A nanobody against a Nitrospirales histidine kinase domain

The starting design is a 124-residue nanobody that lies across the helices of its target, the dimerisation/phosphoacceptor domain-containing protein of a Nitrospirales signal transduction histidine kinase. All structures here are computer models, and the effects on binding are predicted from their interfaces, not measured.

Target: MMTQQSTPITNTSLPGLPDDSAQNGKLLHSLSNKLLPIVVFSELALRRCEDEQLKRQLEKIHGAAEQARDILVEIRGLHAAKKS

Starting nanobody: QVQLVESGGGLVQPGGSLRLSCAASGFTLSDYNMNWVRQPPGKGLEWVSGIHKGGDLKTYADSVEGRFTIIRDNDKKMVYLQMTSLKTEDTAVYYCAREGKRGGLSLGDEGLVEGQGTQVTVSS

Backbone model:
């Protein structure tokens, strides 16, 4: 479960802060929503790109975004396992 | 032979609902991340929503979160976009897109594929 929290983060590790797990879920959700368009649009740009030098740069961008998304999925899996 | 066919678009009033369908053929749907992108009139493509091949991760652009739901049905080889609370700004051609597999960029049958699109028009 993910929820978004806008409370300023100062001393967030202090005792008494409610539900750090809910805040982490909300951040994971938000990050997922920002990362996915990078993956999709970099691949779309690659299909249209004719400049070989720019194409290689886009390939690196796409690959890094894919790896980040895969790490995020793994983190979400570990987070869900702790809750169950 | 890899093919995506979108349907379910149409004319609808603001506040209305539509469900878009994407029929997948020529590949194993459960192996791929799937997305919806759209192109509003006179503008470039916008990413709308995505769903991970594992099924647990659904993602949405800020402008549609809370209103749209992406759904995959691997058994029927379908992906859906359930749209509610439609706004005139949602007017666009909507495309279903299969992400390329990792390492499969623009190469062979494992690269990104998109369909021909379905028109959604939200107008009074």
């Amino acid at each position: 479960m993910m929820t978004q929290q806008s409370t300023p983060i100062t001393n967030t590790s202090l005792p008494g802060l409610p539900d750090d797990s809910a805040q982490n879920g909300k951040l994971l959700h938000s990050l997922s929503n920002k990362l996915l368009p990078i993956v999709v649009f970099s691949e779309l740009a690659l299909r249209r790109c004719e400049d070989e030098q720019l194409k290689r740069q886009l390939e690196k961008i796409h690959g890094a975004a894919e790896q980040a998304r895969d790490i995020l999925v793994e983190i979400r899996g570990l987070h869900a396992a702790k809750k169950s | 032979q890899v093919q995506l066919v979108e349907s379910g678009g149409g004319l609808v009033q603001p506040g209305g609902s539509l469900r878009l369908s994407c029929a997948a053929s020529g590949f194993t749907l459960s192996d791929y991340n799937m997305n919806w992108v759209r192109q509003p009139p006179g503008k470039g493509l916008e990413w709308v929503s995505g769903i991970h091949k594992g099924g647990d991760l659904k993602t949405y652009a800020d402008s549609v979160e809370g209103r749209f739901t992406i759904i995959r049905d691997n058994d029927k080889k379908m992906v859906y976009l359930q749209m509610t609370s439609l706004k005139t700004e949602d007017t666009a051609v909507y495309y279903c897109a299969r992400e390329g597999k990792r390492g499969g960029l623009s190469l062979g049958d494992e690269g990104l594929v998109e369909g021909q699109g379905t028109q959604v028009t939200v107008s009074s």

Numbering runs sequentially along each chain, not by an antibody scheme, and residues are the nanobody's unless marked as the target's. W47 rests on target L36, P37, V40 and F41, flanked by N35 and L45. Around this hydrophobic patch, D62, E99 and R102 form salt bridges with target K34, R69 and D70 respectively, while the backbones of G100 and L112 hydrogen-bond to target E43. Each mutant is made from the best design so far, the template, and compared with it.

1. L57K, L105Y and G111Q replace a leucine against target R76, another against target E43, L46 and H62, and a glycine grazing target E43. The modelled interaction gets weaker, and no reliable pose emerges. Lysine beside target R76 could be repelled, though any of the three may be responsible.

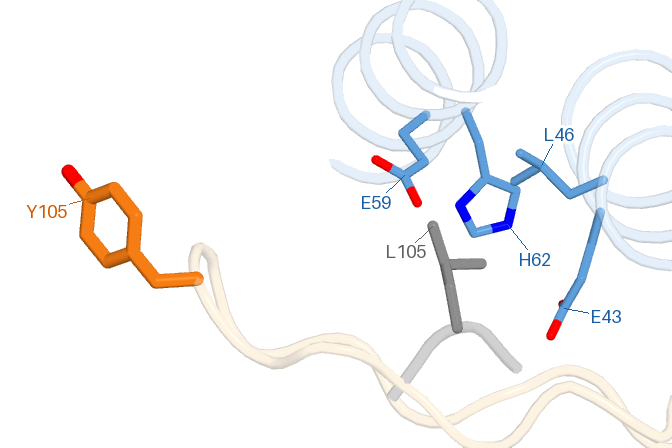
L105Y laid onto the template's pose, with the old side chain gray, the new one orange and target E43, L46, E59 and H62 blue. The close-ups each come from a single predicted structure, whose polar contacts are dashed; the text follows the consensus of the predictions, so the two can differ.

2. K58R, R102K and G111A are conservative mutations. R102 lies against target E66 and pairs with target D70, while the other two sites are marginal. The modelled interaction is essentially unchanged. K102 only brushes target E66, so the lost salt bridge appears dispensable.

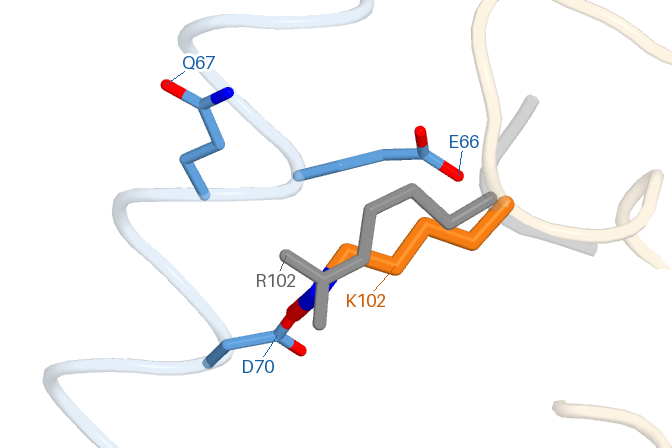
R102K beside target E66, Q67 and D70.

3. N33S, N35Y and D56E alter a contact with target V40 (N35) and glancing ones with target R69 (N33) and R76 (D56). The result is a weaker modelled interaction. The mutant cannot be placed with confidence, leaving the cause open.

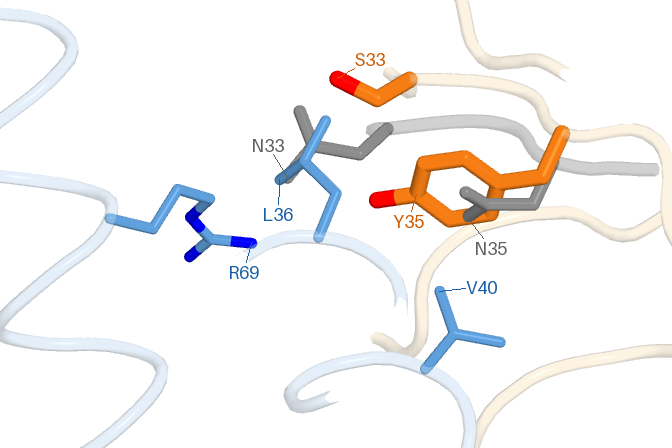
N35Y and N33S near target L36, V40 and R69.

4. N33D comes with H52W and G100R; H52 rests on target V73, and G100 bonds to target E43. The modelled interaction weakens. There is no dependable pose, but two much larger side chains might crowd the interface.

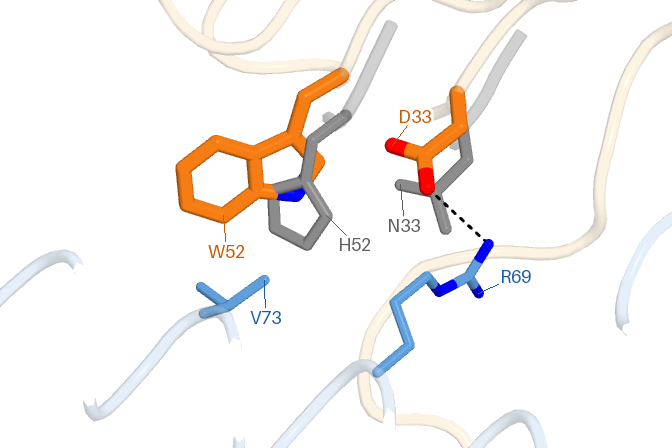
H52W and N33D near target R69 and V73.

5. N33S and R102K return alongside L112E, which replaces a leucine lying on target E43, L44 and R47. This gives a weaker modelled interaction and an uncertain placement. A carboxylate would plausibly sit badly beside target E43 and L44.

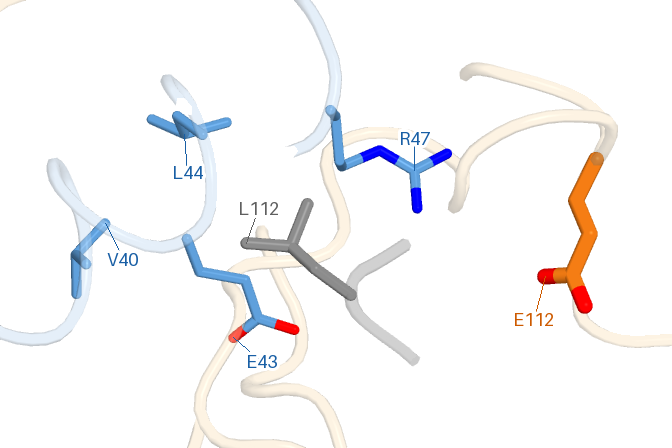
L112E laid onto the template's pose, with target E43, L44 and R47.

6. D56S and L112V shorten the aspartate near target R76 and that same leucine. Again the modelled interaction is weaker, with no settled pose. Valine keeps the hydrophobic character but may lack the reach.

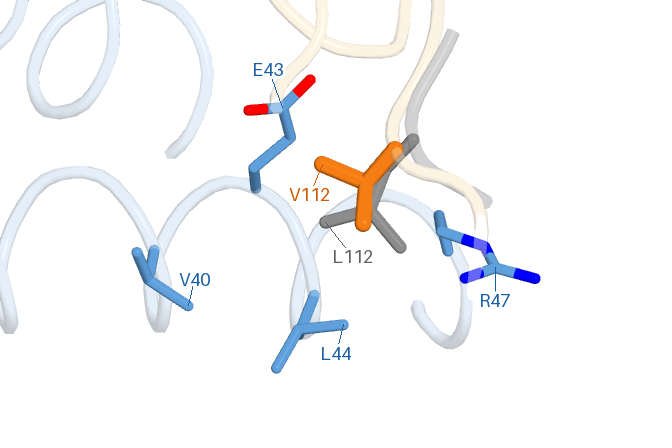
L112V beside target V40, E43, L44 and R47.

7. L105M and L112E exchange both leucines that lean on target E43. The modelled interaction loses strength, and the pose is unresolved. Sharing L112E with mutant 5 makes charge repulsion a suspect, although neither mutant isolates it.

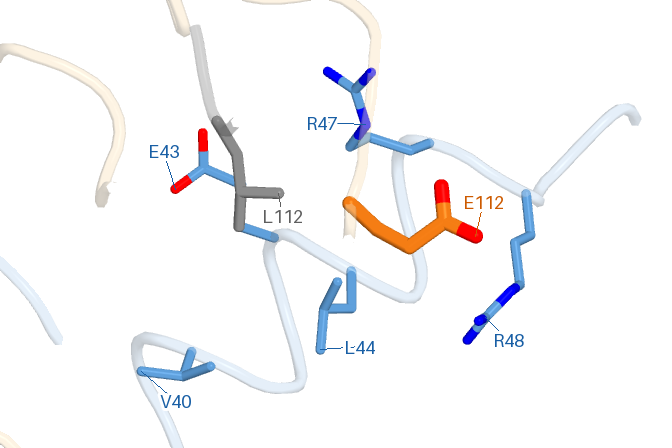
L112E overlaid on the template's pose, near target E43, L44, R47 and R48.

8. N33I, L105F and G111I add hydrophobic bulk where the old residues skim target R69, rest on target L46 and H62, and skim target E43, respectively. The modelled interaction comes out weaker. No convincing pose is found; perhaps these largely charged surroundings suit such groups poorly.

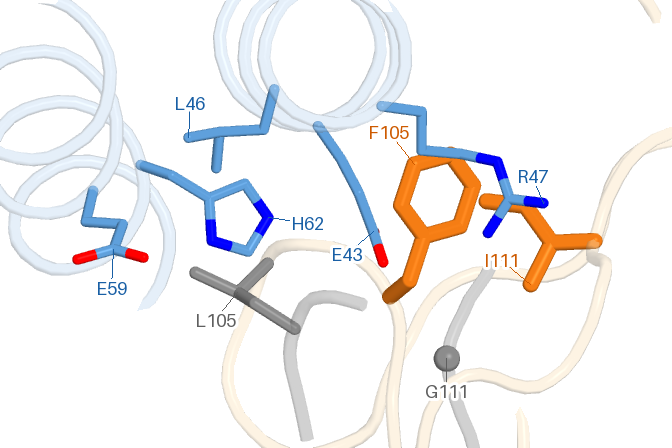
L105F and G111I overlaid on the template's pose, near target E43, L46, R47 and H62.

9. K58L and G103H change two peripheral residues, lightly touching target H29 and N33 and target E66 respectively. The modelled interaction gets stronger, and this becomes the template. L58 stays peripheral and H103 has no steady partner, but R102 trades its salt bridge to target D70 for one to target E66 and hydrogen-bonds to target H62. L107 also settles on target E43. The benefit may be indirect, through a reshaped loop.

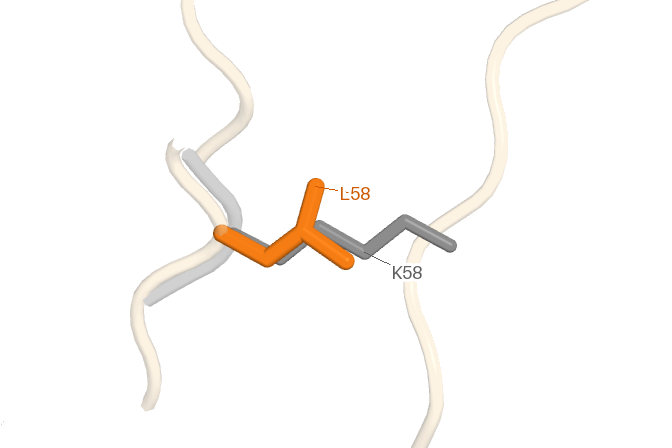
K58L, with no target residue close enough to be drawn.

10. T59L, E99V and L112K replace the threonine on target S32, N33 and L36, the glutamate paired with target R69, and the leucine on target E43 and L44. The modelled interaction becomes much weaker, with no reliable pose. Valine cannot keep the salt bridge, which may outweigh any relief of repulsion between E99 and target E66.

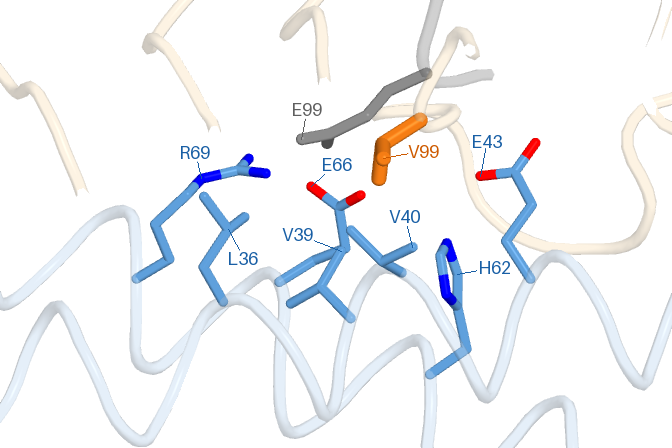
E99V among target V39, E43, E66 and R69.

11. N35L, L57I and E99P affect the contact with target V40, the packing on target R69 and R76, and the same salt bridge. A sharply weaker modelled interaction follows. Without a trustworthy pose, losing E99 is again a plausible cause, and proline might also distort the loop.

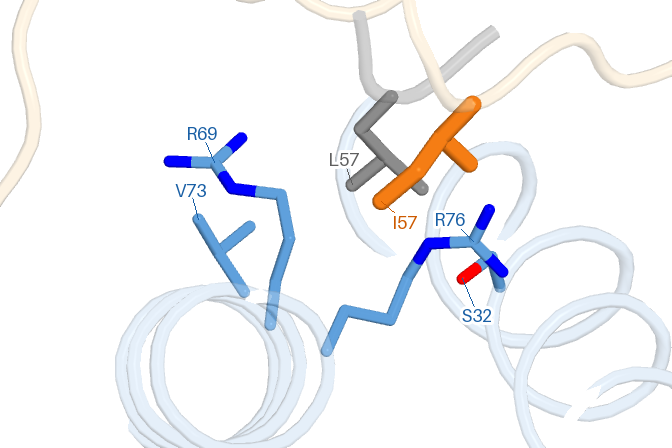
L57I near target S32, R69, V73 and R76.

12. N33D and N35Y revisit the asparagines near target R69 and on target V40. The modelled interaction weakens. Y35 reaches target L36 as well as V40, but G100 loses its bond to target E43, and L107 leaves target E43 and H62. The extra local packing seems to come at the loop's expense.

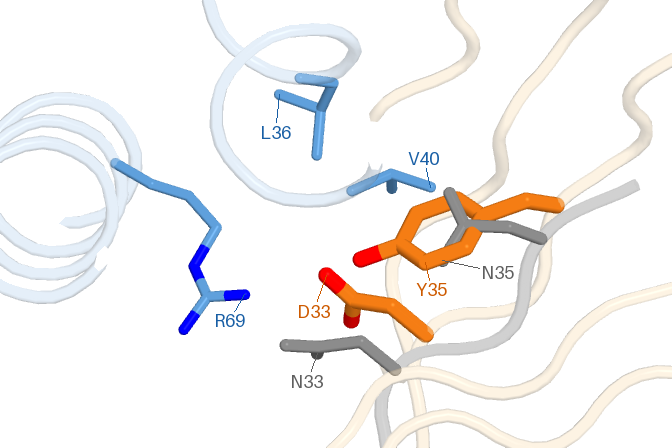
N35Y and N33D beside target L36, V40 and R69.

13. N33E, G100H and G111Y enlarge the residue by target R69 and two glycines at target E43. The modelled interaction is far weaker, and the placement uncertain. The glycines may be what lets the loop approach the helix closely.

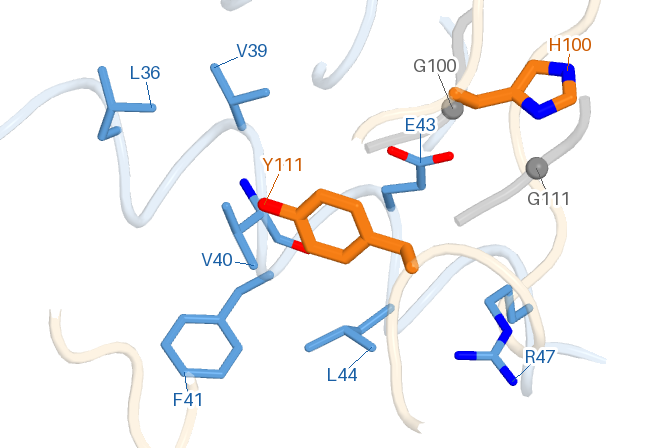
G111Y and G100H laid onto the template's pose, near target V40, E43, L44 and R47.

14. T59V, R102H and E110I replace the threonine on target S32, N33 and L36, the arginine bonded to target H62 and E66, and a glutamate grazing target E43. The modelled interaction weakens greatly. No clear pose identifies a culprit, though each mutation removes or alters a polar group.

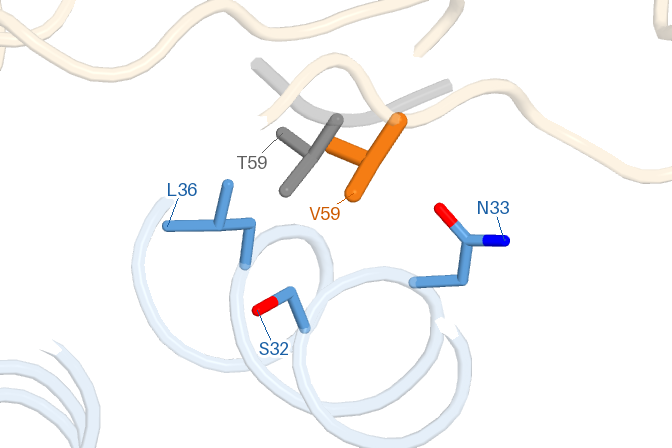
T59V beside target S32, N33 and L36.

15. N33Q, R102Q and L112Q put glutamine at sites facing target R69, target H62 and E66, and target E43 and L44. This leaves the modelled interaction weaker. All three glutamines make only light contact, and N35 comes off target V40, suggesting a generally looser fit.

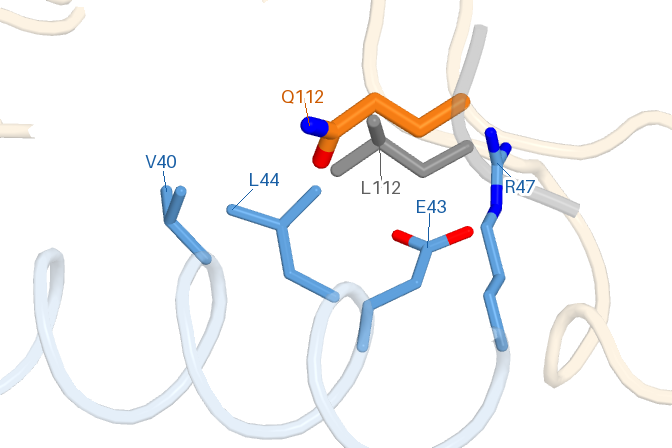
L112Q near target V40, E43, L44 and R47.

16. H52Y, L58I and R102P change the histidine on target V73, the peripheral leucine, and the arginine holding target H62 and E66. The modelled interaction gets weaker. Y52 adds packing on target R69, but I58 has no steady contact, P102 lacks the arginine's bonds, and L107 loses its packing. A disturbed loop could explain the cost.

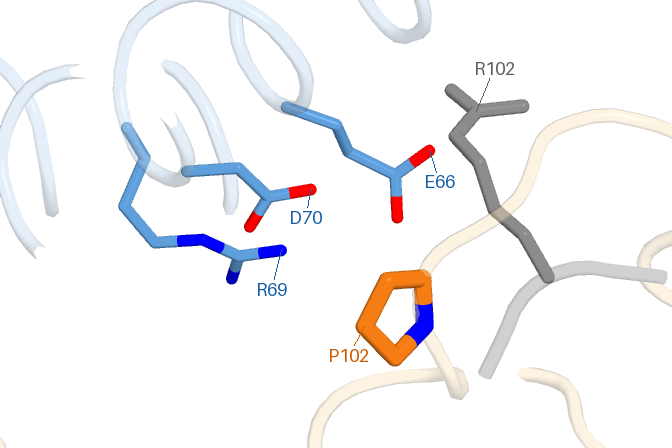
R102P near target E66, R69 and D70, with the template laid onto the new pose.

17. N33S, N35F and T59S alter the residues near target R69, on target V40, and on target S32, N33 and L36. The modelled interaction becomes much stronger, making this the template. F35 sits on target V40, S59 hydrogen-bonds to the backbone of target N33, and V37 reaches target F41. H52 shifts from target V73 to R69, and R102 gives up its bonds to target H62 and E66. A ring without tyrosine's hydroxyl may suit the hydrophobic patch, but the serines could matter as much.

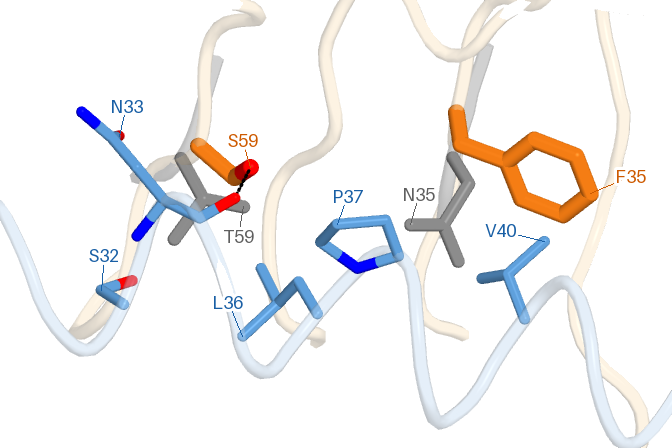
T59S and N35F with target S32, N33, L36, P37 and V40.

18. F35I, G50H and L112F replace the ring on target V40, a glycine just reaching target L36, and the leucine on target E43, L44 and R47. The outcome is a much weaker modelled interaction. I35 and F112 keep the old partners, and H50 engages target L36 and R69, yet V37 and L45 both leave target F41. The added bulk may lever the nanobody off that residue.

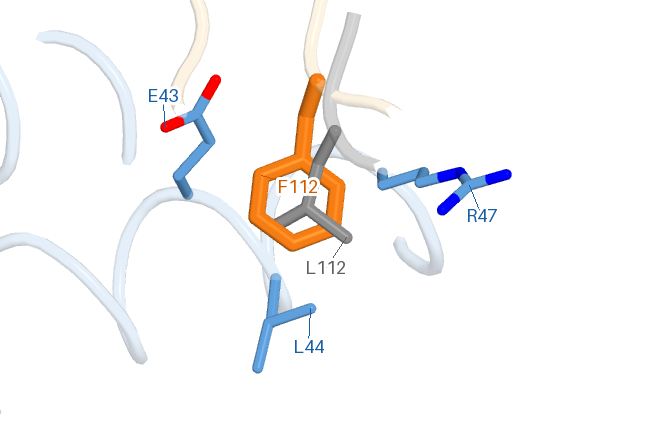
L112F against target E43, L44 and R47.

19. G100N and H103Q change the glycine bonded to target E43 and a histidine that now rests on target G63 and hydrogen-bonds to target E66. The modelled interaction weakens markedly. N100 still bonds to target E43, but Q103 finds no steady partner and L45 leaves target F41. Either losing the histidine or filling the space at the glycine could be responsible.

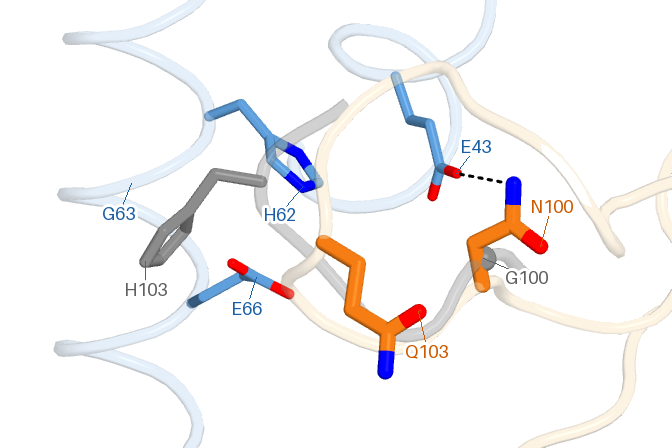
G100N and H103Q near target E43, H62, G63 and E66.

The best design is mutant 17, which carries N33S, N35F, K58L, T59S and G103H. Its modelled interaction is much stronger than the starting design's, and its interface is predicted with moderate confidence.

Final nanobody: QVQLVESGGGLVQPGGSLRLSCAASGFTLSDYSMFWVRQPPGKGLEWVSGIHKGGDLLSYADSVEGRFTIIRDNDKKMVYLQMTSLKTEDTAVYYCAREGKRHGLSLGDEGLVEGQGTQVTVSS

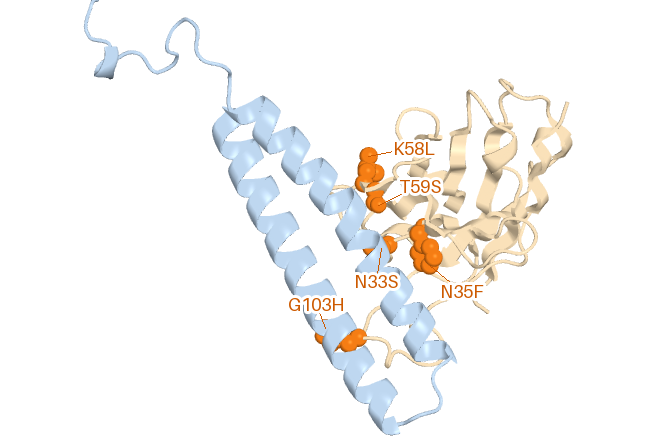
The final complex, with the target pale blue, the nanobody pale orange and side chains that differ from the start as orange spheres.

The predictions favor a binder that covers target L36, P37, V40 and F41 with aromatic and aliphatic side chains, here F35, V37, L45 and W47. Leucines extend that cover, L57 toward target L72, V73 and R76, and L112 onto target L44. Around it they favor matched polar groups: S59 at the backbone of target N33, H103 at target E66, and acidic D62 and E99 opposite target K34 and R69. Glycine at 100 appears to suit the close approach to target E43, whereas R102's salt bridges seem optional.

Because mutations always come in groups, the cautions are inferences: avoid replacing L112 or E99, putting bulky side chains at G100 or G111, or gaining local contacts at the cost of packing on target F41.